Target, a ferritin/DPS protein domain-containing protein from Stomatobaculum: MHRREKDGLRRFLLELKEERLAVAEAAHSGASCDIGHIKELREVLKQIKDVGEHKFEACPESERYLNAADHTEEELAVMEDSVDLLDEASHLAAAGAGNENLFEINELLMEVTENLWALL

Starting antibody Fv, with its heavy chain (HC) and light chain (LC) each numbered sequentially: VH: EVQLVQSGAEVKKPGASVKVSCKASGYISRSPYIHWVRQAPGQGLEWIGGIELFDGDTIYRRKFQGRVTMTADTSTSTVYMELSSLRSEDTAVYYCARDLLNILKYWGQGTLVTVSS VL: DVQVTQSPSSLSASVGDRVTITCRSSQSLEDSDGYNLLSWYLHKPGKAPQLLIYEDGLRASGVPDRFSGSGSGTDFTLTISSLQPEDFATYYCMQYLSGPYTFGQGTKVEIK

This is the structural model for those sequences.
């Protein structure tokens, strides 16, 4: 992975960590969690995953994480798996955020973190 | 859904070796750490070591250094733990577990290894 | 190596009792980000261990809310607020600050 791509992924991981901690705090306190941010993170990661420049300009969030990307097949597979996890987390959040859903969402965000960390 | 399926029970004589397998399925991470933990009769849980599936990096507890070897076959998503120079005190149920940010969330069903003369 | 020691080694309690198990570490388990890297597991004979609590008292998904974890640094506590018949098990803490990961010796909870 190119150095600038790794810097963008590190910034994405910081945003992801903040979201996971917010979800965990909400689970502890019984508060609600804004599912819009998880959906936004999923869309940013989808843009990072796409090979080639034509998708880069479709989402303002992706400009903060990547300038240009060439990804190996293995890196793309890890990112695809992570997009699927964020999609599942987003679906759980939309299905009615009971407290148990927040704990499961937190664990899904932990899985994404582990996956993307493996790329660094 | 993540599943870890281990090989069946083994009976071995002292001095022999045993190789236990742990096949991961239904998971979406490409580079999990797989840990091995055992419980001897009447004893607590004991961490043996771990292996990163993707690159094969291993860490062994010092007590087992020199007797344990962990390997991985990424094409089948299977890890192996081989314990050599078996003694009666190595009789235990051996578990594999998948790491998730250093917690052991997913566990195999366990493999009983009996070492008897 | 980091050592963790549990107390008590065993206890007997009735259904509905509040149960408290402690875990003490030989050194602080706080990482550079301020998280305490201690987890709690439940283990029943013939079954795989089950994760209960991790990272500053977070419950694993599917774990009943009668289980709670607290503590920081070197002293940690697992509490079962109202003991149920299915809570008869041995409980372990595990430190994961550094390898080798180490378990406490276990606390057997027996139902009267």
């Amino acid at each position: 992975m190119h150095r600038r791509e790794k810097d963008g992924l590190r910034r994405f991981l910081l945003e992801l960590k903040e979201e996971r901690l917010a979800v965990a705090e909400a689970a502890h306190s019984g508060a609600s969690c804004d599912i819009g941010h998880i959906k936004e993170l999923r869309e940013v990661l989808k843009q990072i995953k796409d090979v080639g420049e034509h998708k880069f300009e479709a989402c303002p969030e992706s400009e903060r994480y990547l300038n240009a990307a060439d990804h190996t097949e293995e890196e793309l597979a890890v990112m695809e798996d992570s997009v699927d996890l964020l999609d599942e987390a987003s679906h759980l959040a939309a299905a009615g955020a009971g407290n148990e859903n927040l704990f499961e969402i937190n664990e899904l965000l932990m899985e994404v973190t582990e996956n993307l960390w493996a790329l660094l | 859904e993540v599943q870890l399926v281990q090989s069946g029970a083994e009976v071995k004589k002292p001095g022999a070796s045993v190789k236990v397998s742990c096949k991961a399925s239904g998971y979406i991470s490409r580079s999990p750490y797989i840990h091995w933990v055992r419980q001897a009769p009447g004893q607590g849980l004991e961490w043996i070591g771990g292996i990163e599936l993707f690159d094969g990096d291993t860490i062994y507890r010092r007590k087992f250094q020199g007797r344990v070897t962990m390997t991985a076959d990424t094409s089948t998503s299977t890890v192996y733990m081989e314990l050599s120079s078996l003694r009666s005190e190595d009789t235990a149920v051996y578990y594999c577990a998948r790491d998730l940010l250093n917690i052991l969330k997913y566990w195999g069903q366990g493999t009983l290894v009996t070492v008897s003369s | 190596d980091v050592q963790v020691t549990q107390s008590p080694s065993s206890l007997s309690a009735s259904v509905g009792d509040r149960v408290t198990i402690t875990c003490r570490s030989s050194q602080s388990l706080e990482d550079s980000d301020g998280y305490n890297l201690l987890s709690w597991y439940l283990h029943k004979p013939g079954k795989a261990p089950q994760l209960l609590i991790y990272e500053d008292g977070l419950r694993a998904s599917g774990v009943p809310d009668r289980f709670s974890g607290s503590g920081s640094g070197t002293d940690f506590t697992l509490t079962i607020s109202s003991l149920q018949p299915e809570d008869f098990a041995t409980y372990y803490c595990m430190q994961y600050l550094s390898g080798p990961y180490t378990f406490g010796q276990g606390t057997k909870v027996e139902i009267k």

The structures and binding effects described here, however plausible, are predictions and have not been measured.

## Trial 1: LC L58I and LC S61M

In the starting design, LC L58 rests against target A24 and H28, while LC S61 contacts target F103 and E104 and hydrogen-bonds to E107. Once LC L58I and S61M are introduced, the antibody is predicted to become a weaker binder. The variant cannot be placed reliably on the target. Losing the serine hydroxyl or changing the leucine's shape could be responsible. The starting design remains the parent sequence.

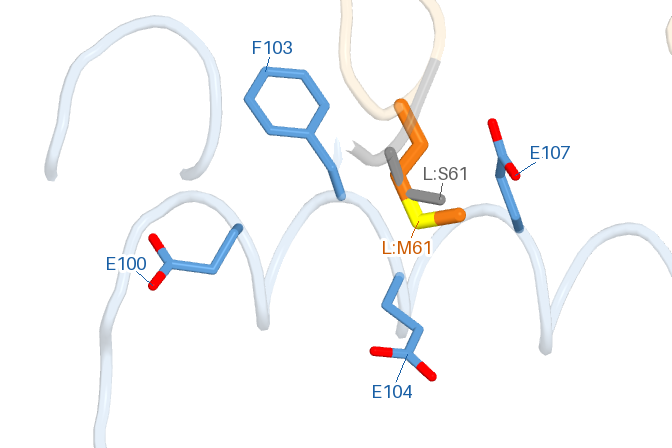
LC S61M is shown with the old side chain in gray, the new one in orange, and target E100, F103, E104 and E107 in blue. Here and below, any dashes link polar atoms that lie close in one sampled model; the text counts only contacts that most of the models share.

## Trial 2: HC R30K and HC R98Y

HC R30 lies against target A77 and V78 and forms a salt bridge with D81. HC R98 pairs with target E111 and E114. The computed binding outcome, relative to the parent sequence, is a large loss. No dependable binding mode emerges. Altering two arginines that face acidic residues may be more than this parent sequence tolerates, and neither edit is kept.

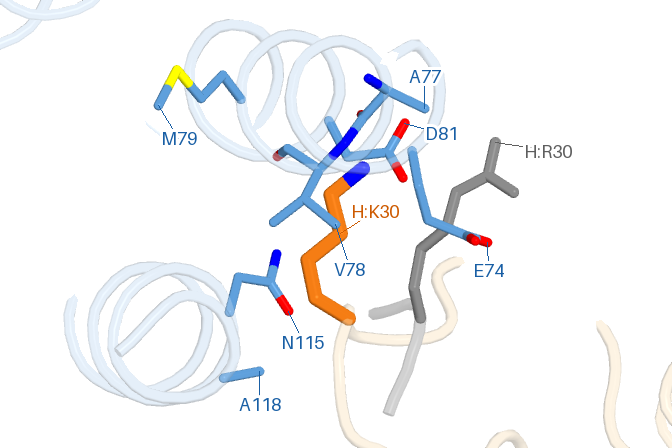
HC R30K is overlaid on the earlier design's pose near target A77, V78 and D81.

## Trial 3: HC S31M and HC K105R

HC S31 grazes target A118, and HC K105 lies along target E107 in a salt bridge. In silico, the variant's affinity declines sharply, and it is discarded. Its position on the target is uncertain. Arginine preserves the positive charge, so added bulk or altered geometry at either site is a possible cause.

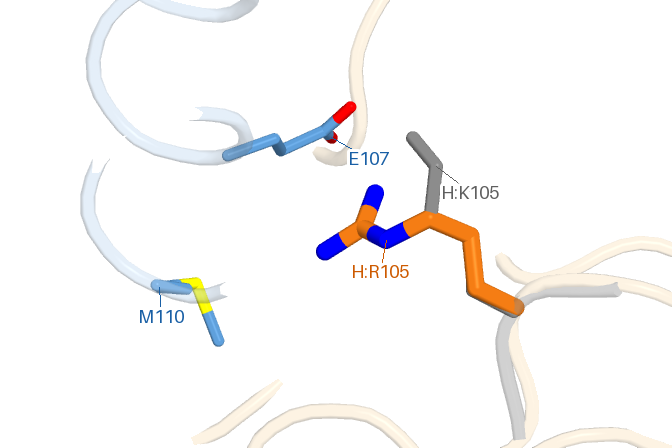
HC K105R is overlaid on the earlier design's pose beside target E107 and M110.

## Trial 4: HC D55K and HC D99Q

HC D55 has no persistent target contact, whereas HC D99, in CDR-H3, sits close to the like-charged target E114. The variant is expected to show stronger binding than the parent sequence.

HC Q99 brushes target E114, and HC K55 makes no lasting contact. HC Y27 gains packing against target L85, while LC S61 loses its contact with target F103 and one hydrogen bond to E107. Relief of repulsion at target E114 is a likely reason, although both edits make the binder less negative toward an acidic surface. Both are carried forward.

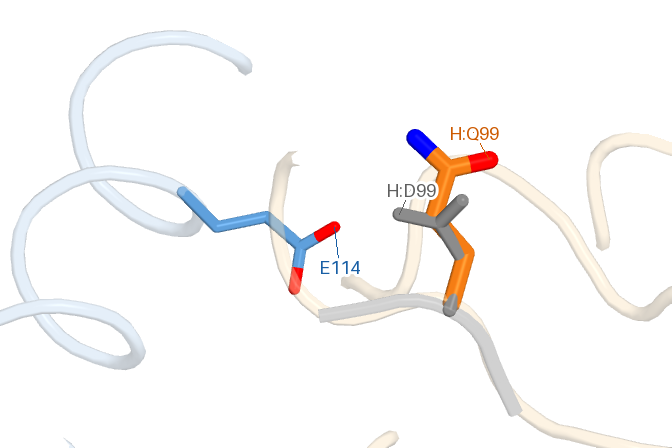
HC D99Q is shown beside target E114.

## Trial 5: HC F54H and HC R98N

HC F54 now only skims target E74, and HC R98 still bridges to target E111 and E114. With these edits, modelled binding gets much worse, so the parent sequence stands. No reliable structure explains the result. Asparagine cannot replace the arginine's salt bridges, which may matter in this background, but the more polar histidine could also contribute.

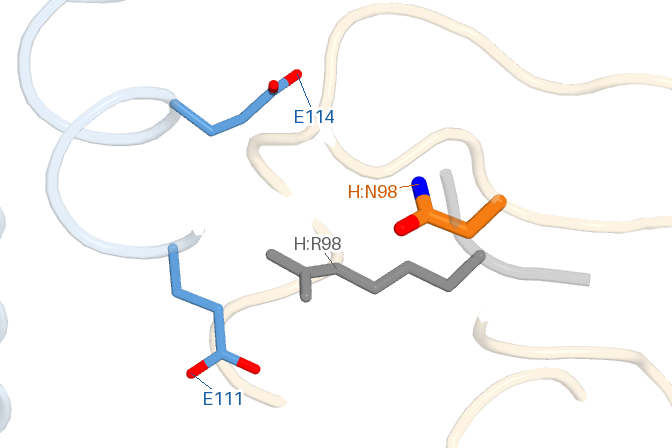
HC R98N is shown with target E111 and E114.

## Trial 6: HC I28G and LC Y35I

HC I28 has no stable target contact in the parent sequence, and LC Y35 leans on target L21. Once these edits are made, the antibody is predicted to bind the target more tightly.

LC I35 keeps the contact with target L21, HC G28 has no steady partner, and LC L58 gains contact with target F103. Isoleucine may suit the aliphatic target leucine, or glycine may let CDR-H1 relax. Both edits join the parent sequence.

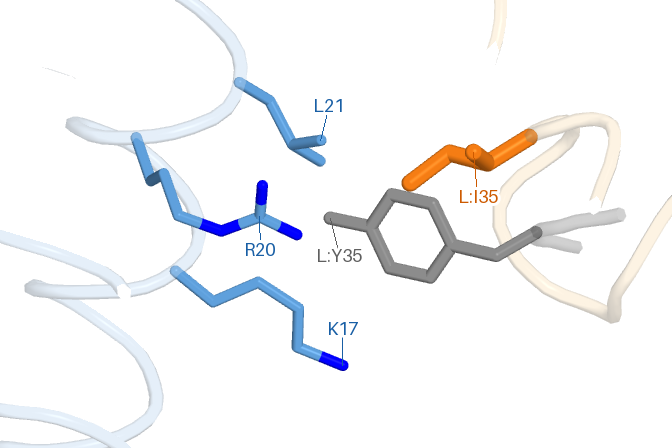
LC Y35I is shown with target K17, R20 and L21.

## Trial 7: HC Y33T and HC N102G

HC Y33 makes no consistent contact, and HC N102 lightly touches target M110. With both edits introduced, the antibody becomes a tighter binder in the model.

HC T33 just reaches target E114, and HC G102 has no regular partner. HC Q99 gains a hydrogen bond to target E114 and HC F54 settles against target E74, while LC D56 loses a backbone hydrogen bond to target H28. The benefit may be indirect, with smaller residues letting neighboring loop positions seat better. Both edits are carried forward.

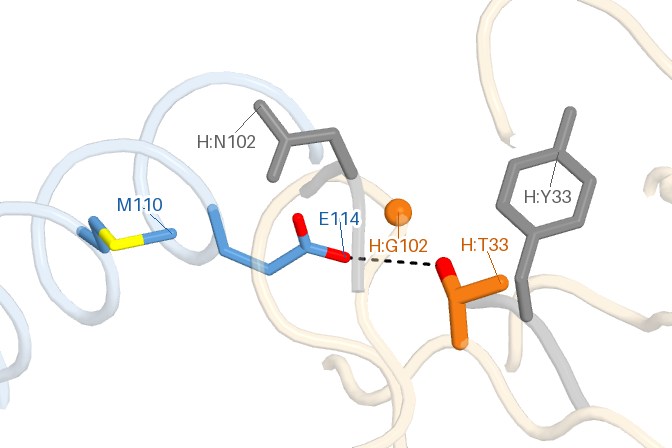
HC Y33T and HC N102G are shown with target M110 and E114.

## Trial 8: HC F54K and HC L100V

HC F54 contacts target E74, E75 and L119, and HC L100 covers target E107, M110 and E111. The predicted binding outcome, compared with the parent sequence, is a wash.

HC K54 forms a salt bridge with target E74, and HC V100 retains target M110 and E111. HC K105 loses packing on target E107 but gains a salt bridge to E111. New charge pairs may offset the lost packing. Neither edit is kept.

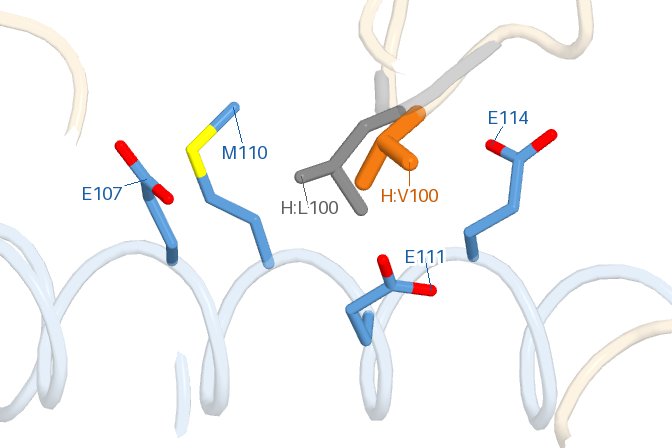
HC L100V is shown with target E107, M110, E111 and E114.

## Trial 9: LC Y54F and LC L58N

The framework residue LC Y54 hydrogen-bonds to target N106 and lies against M110. LC L58 contacts target A24 and H28. In silico, affinity falls far below that of the parent sequence, and the edits are dropped.

LC F54 keeps target M110 but has no hydroxyl for N106, and LC N58 only grazes the leucine's partners. The salt bridge from LC R59 to target E100 is among further losses. Together, the missing hydroxyl and reduced nonpolar surface probably loosen the region around CDR-L2.

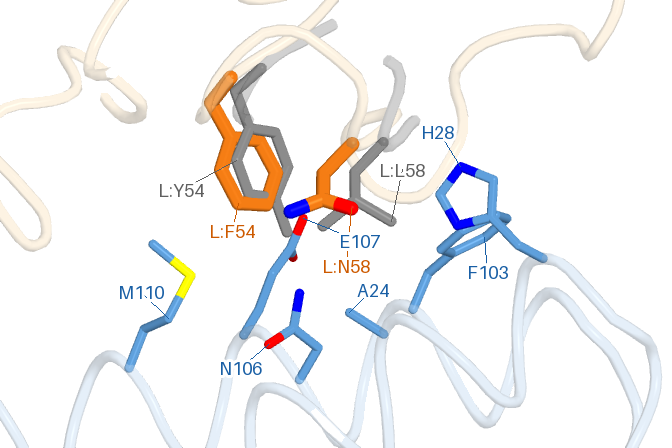
LC L58N and LC Y54F are shown with target A24, H28, N106 and M110.

## Trial 10: HC E52F and LC G57K

HC E52 and LC G57 make marginal contact with target A118 and H28, respectively. The variant is expected to show binding on par with the parent sequence.

LC K57 forms a salt bridge with target E25 and rests on H28, while HC F52 finds no stable partner. HC F54, I103 and K105 each lose a packing contact, which may cancel the gain. The parent sequence is unchanged.

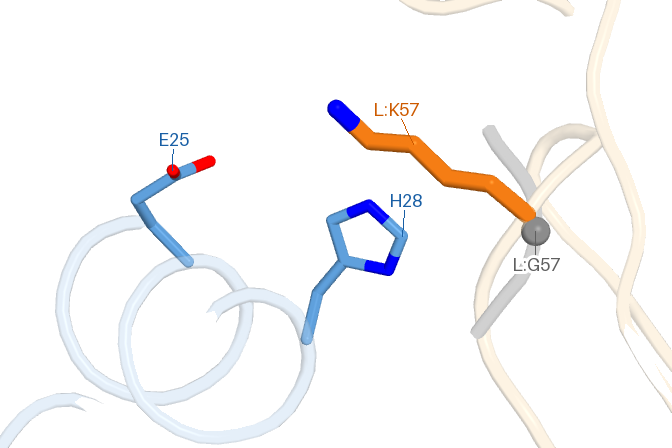
LC G57K is shown with target E25 and H28.

## Trial 11: HC S31M and HC R98N

HC S31 brushes target V78, N115 and A118, and HC R98 pairs with target E111. For this pair of edits, predicted binding stays where it was, and neither is retained.

Neither new residue holds a target contact, and HC Y27 loses its packing. HC S29 may compensate by contacting target A77 and hydrogen-bonding to D81. Each edit appears in an earlier large loss, which suggests that its effect depends on the accompanying edit or the parent sequence.

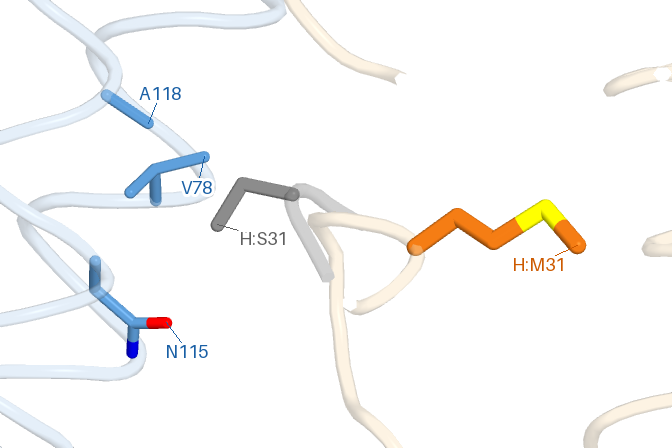
HC S31M is shown with target V78, N115 and A118.

## Trial 12: HC R30I and LC D56A

HC R30 contacts target A77 and V78 and pairs with D81, while LC D56 skims target H28. With the edits in place, the antibody is computed to bind the target as before.

HC I30 preserves the nonpolar contacts without the salt bridge, and LC A56 has no lasting contact. Packing on target A77 and V78 may therefore be enough at this position. The edits are not kept.

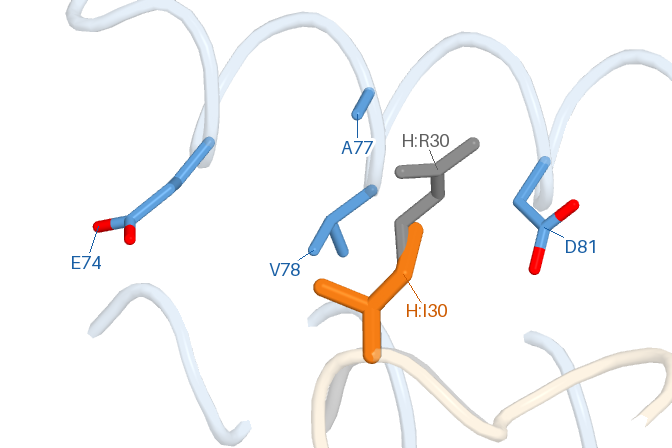
HC R30I is shown with target E74, A77, V78 and D81.

## Trial 13: HC K55S and LC L58Y

HC K55 now hydrogen-bonds to the backbone of target L120, and LC L58 sits on target A24 and H28. Once these edits are introduced, the antibody is predicted to become a weaker binder, so the parent sequence stays.

HC S55 loses the hydrogen bond. LC Y58 keeps both contacts, but LC R59 loses its salt bridge to target E100. The serine's short reach, or displacement of CDR-L2 by the larger ring, could account for the decline.

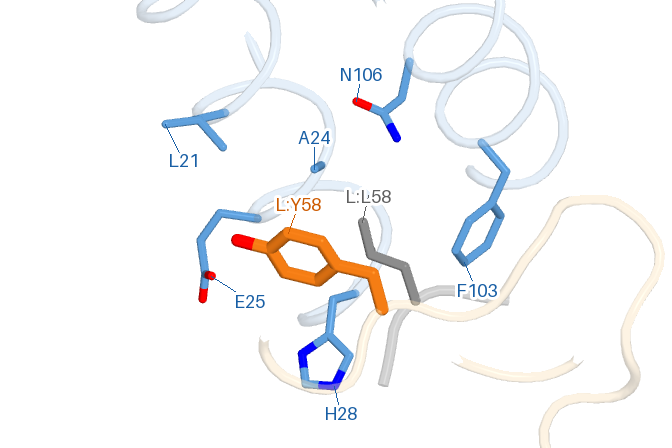
LC L58Y is shown with target L21, A24, E25, H28, F103 and N106.

## Trial 14: HC R98Y and LC D56G

HC R98 forms a salt bridge with target E111, and LC D56 just reaches target H28. The modelled binding outcome is neither a gain nor a loss, and the variant is set aside.

HC Y98 hydrogen-bonds to target E111, and LC G56 has no steady partner. As in trial 11, HC Y27 loses its packing while HC S29 engages the target around A77 and D81, suggesting that CDR-H1 can compensate for the arginine in this background.

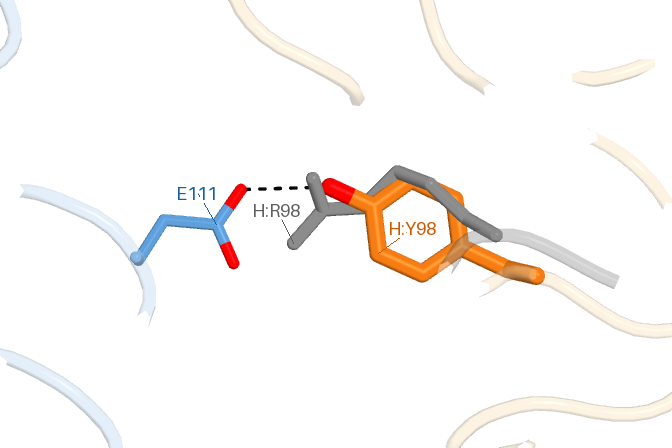
HC R98Y is shown beside target E111.

## Trial 15: HC S31N and HC Y106R

HC S31 lightly contacts target V78, N115 and A118, and HC Y106 hydrogen-bonds to target E111. In silico, affinity is on par with the parent sequence, which is retained.

HC N31 grazes target A118, and HC R106 finds no lasting partner despite its positive charge. LC D56 regains its backbone hydrogen bond to target H28. The tyrosine's hydrogen bond thus appears dispensable or readily offset.

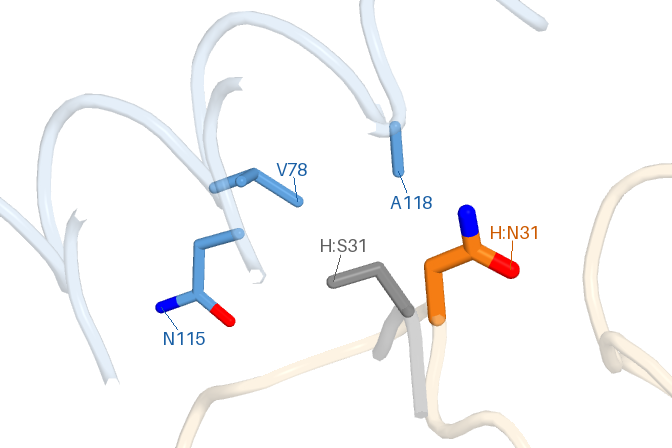
HC S31N is shown with target V78, N115 and A118.

## Trial 16: LC D56A and LC G57K

LC D56 and LC G57 both make only slight contact with target H28. The variant is expected to bind about as well as the parent sequence and is not carried forward.

LC A56 has no stable contact, while LC K57 again pairs with target E25 and lies on H28. LC L58 loses its own packing on target H28, so the lysine may partly exchange one contact for another.

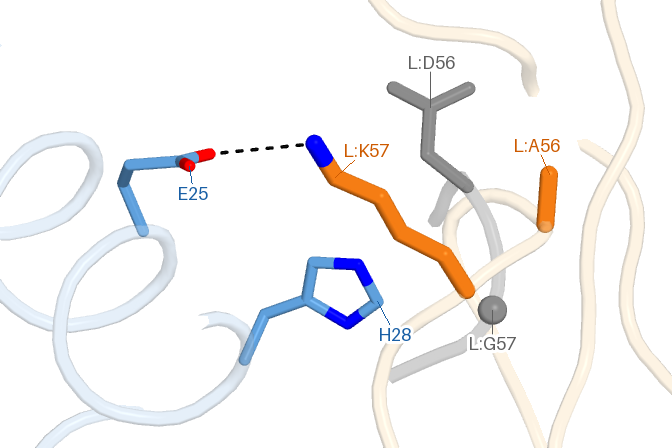
LC G57K and LC D56A are shown with target E25 and H28.

## Trial 17: HC R30I and HC S31T

HC R30 lies on target A77 and V78 and bridges to D81, while HC S31 brushes target V78, N115 and A118. With these edits, computed binding stays about where it was.

HC I30 again keeps the packing without the salt bridge, and HC T31 rests against target A118. Nonpolar contact appears able to stand in for the charge pair. The parent sequence is kept.

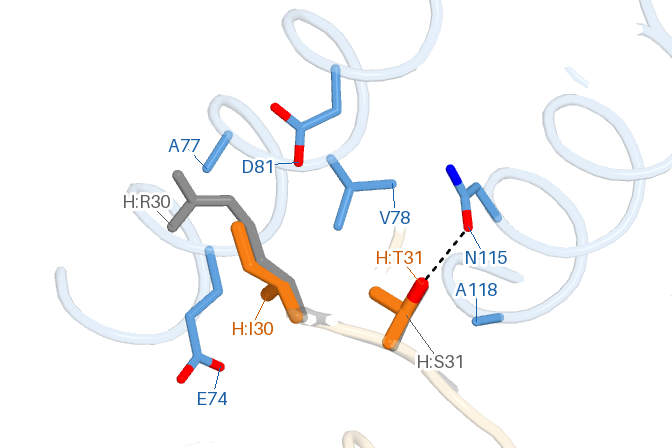
HC R30I and HC S31T are shown with target A77, V78, D81, N115 and A118.

## Final design and target preferences

The overall best design comes from trial 7 and is predicted to bind far better than the start. It carries HC I28G, Y33T, D55K, D99Q and N102G, together with LC Y35I.

Final sequence: VH: EVQLVQSGAEVKKPGASVKVSCKASGYGSRSPTIHWVRQAPGQGLEWIGGIELFKGDTIYRRKFQGRVTMTADTSTSTVYMELSSLRSEDTAVYYCARQLLGILKYWGQGTLVTVSS VL: DVQVTQSPSSLSASVGDRVTITCRSSQSLEDSDGINLLSWYLHKPGKAPQLLIYEDGLRASGVPDRFSGSGSGTDFTLTISSLQPEDFATYYCMQYLSGPYTFGQGTKVEIK

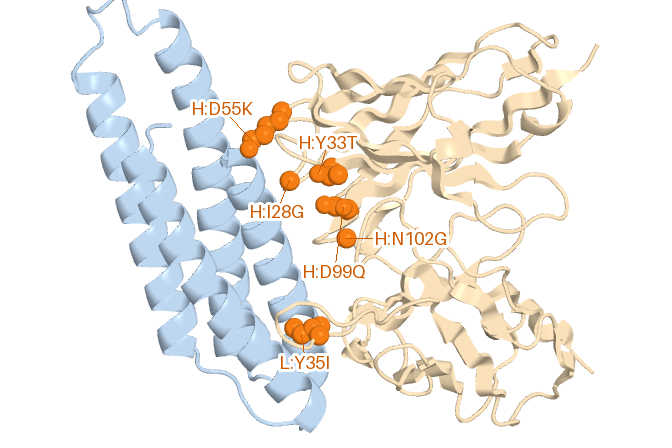
The final complex is shown with the target in pale blue, the binder in pale orange, and side chains that differ from the start as orange spheres.

The predictions favor a nonpolar CDR-H3 center, with HC L100, L101 and I103 gathered around target M110. The adjacent helical surface is acidic and suits positive or neutral polar partners: HC K105 for target E107, HC R98 for target E111, and HC Q99 for target E114. Small residues at HC 28, 33 and 102 and isoleucine at LC 35 accompany the gains, although no edit is tested alone.

On the light chain, the models favor a hydroxyl-bearing ring at LC 54 for target N106 and M110, leucine at LC 58 for target A24 and H28, and serine at LC 61 near target E107. Salt bridges link LC D33, E55 and R59 to target K17, R20 and E100, respectively. Elsewhere, HC 30 suits a side chain that packs against target A77 and V78, HC 54 accepts phenylalanine or lysine beside target E74, and lysine at HC 55 reaches the backbone of target L120.

The predictions argue against placing an acid beside target E114 or disturbing LC Y54, L58 and S61, and every variant that replaces LC L58 fares worse. HC K105R also warrants caution, and replacing HC R98 is tolerated only in the final background. Additional salt bridges, such as one to target E25, bring no predicted gain in variants that also give up existing packing.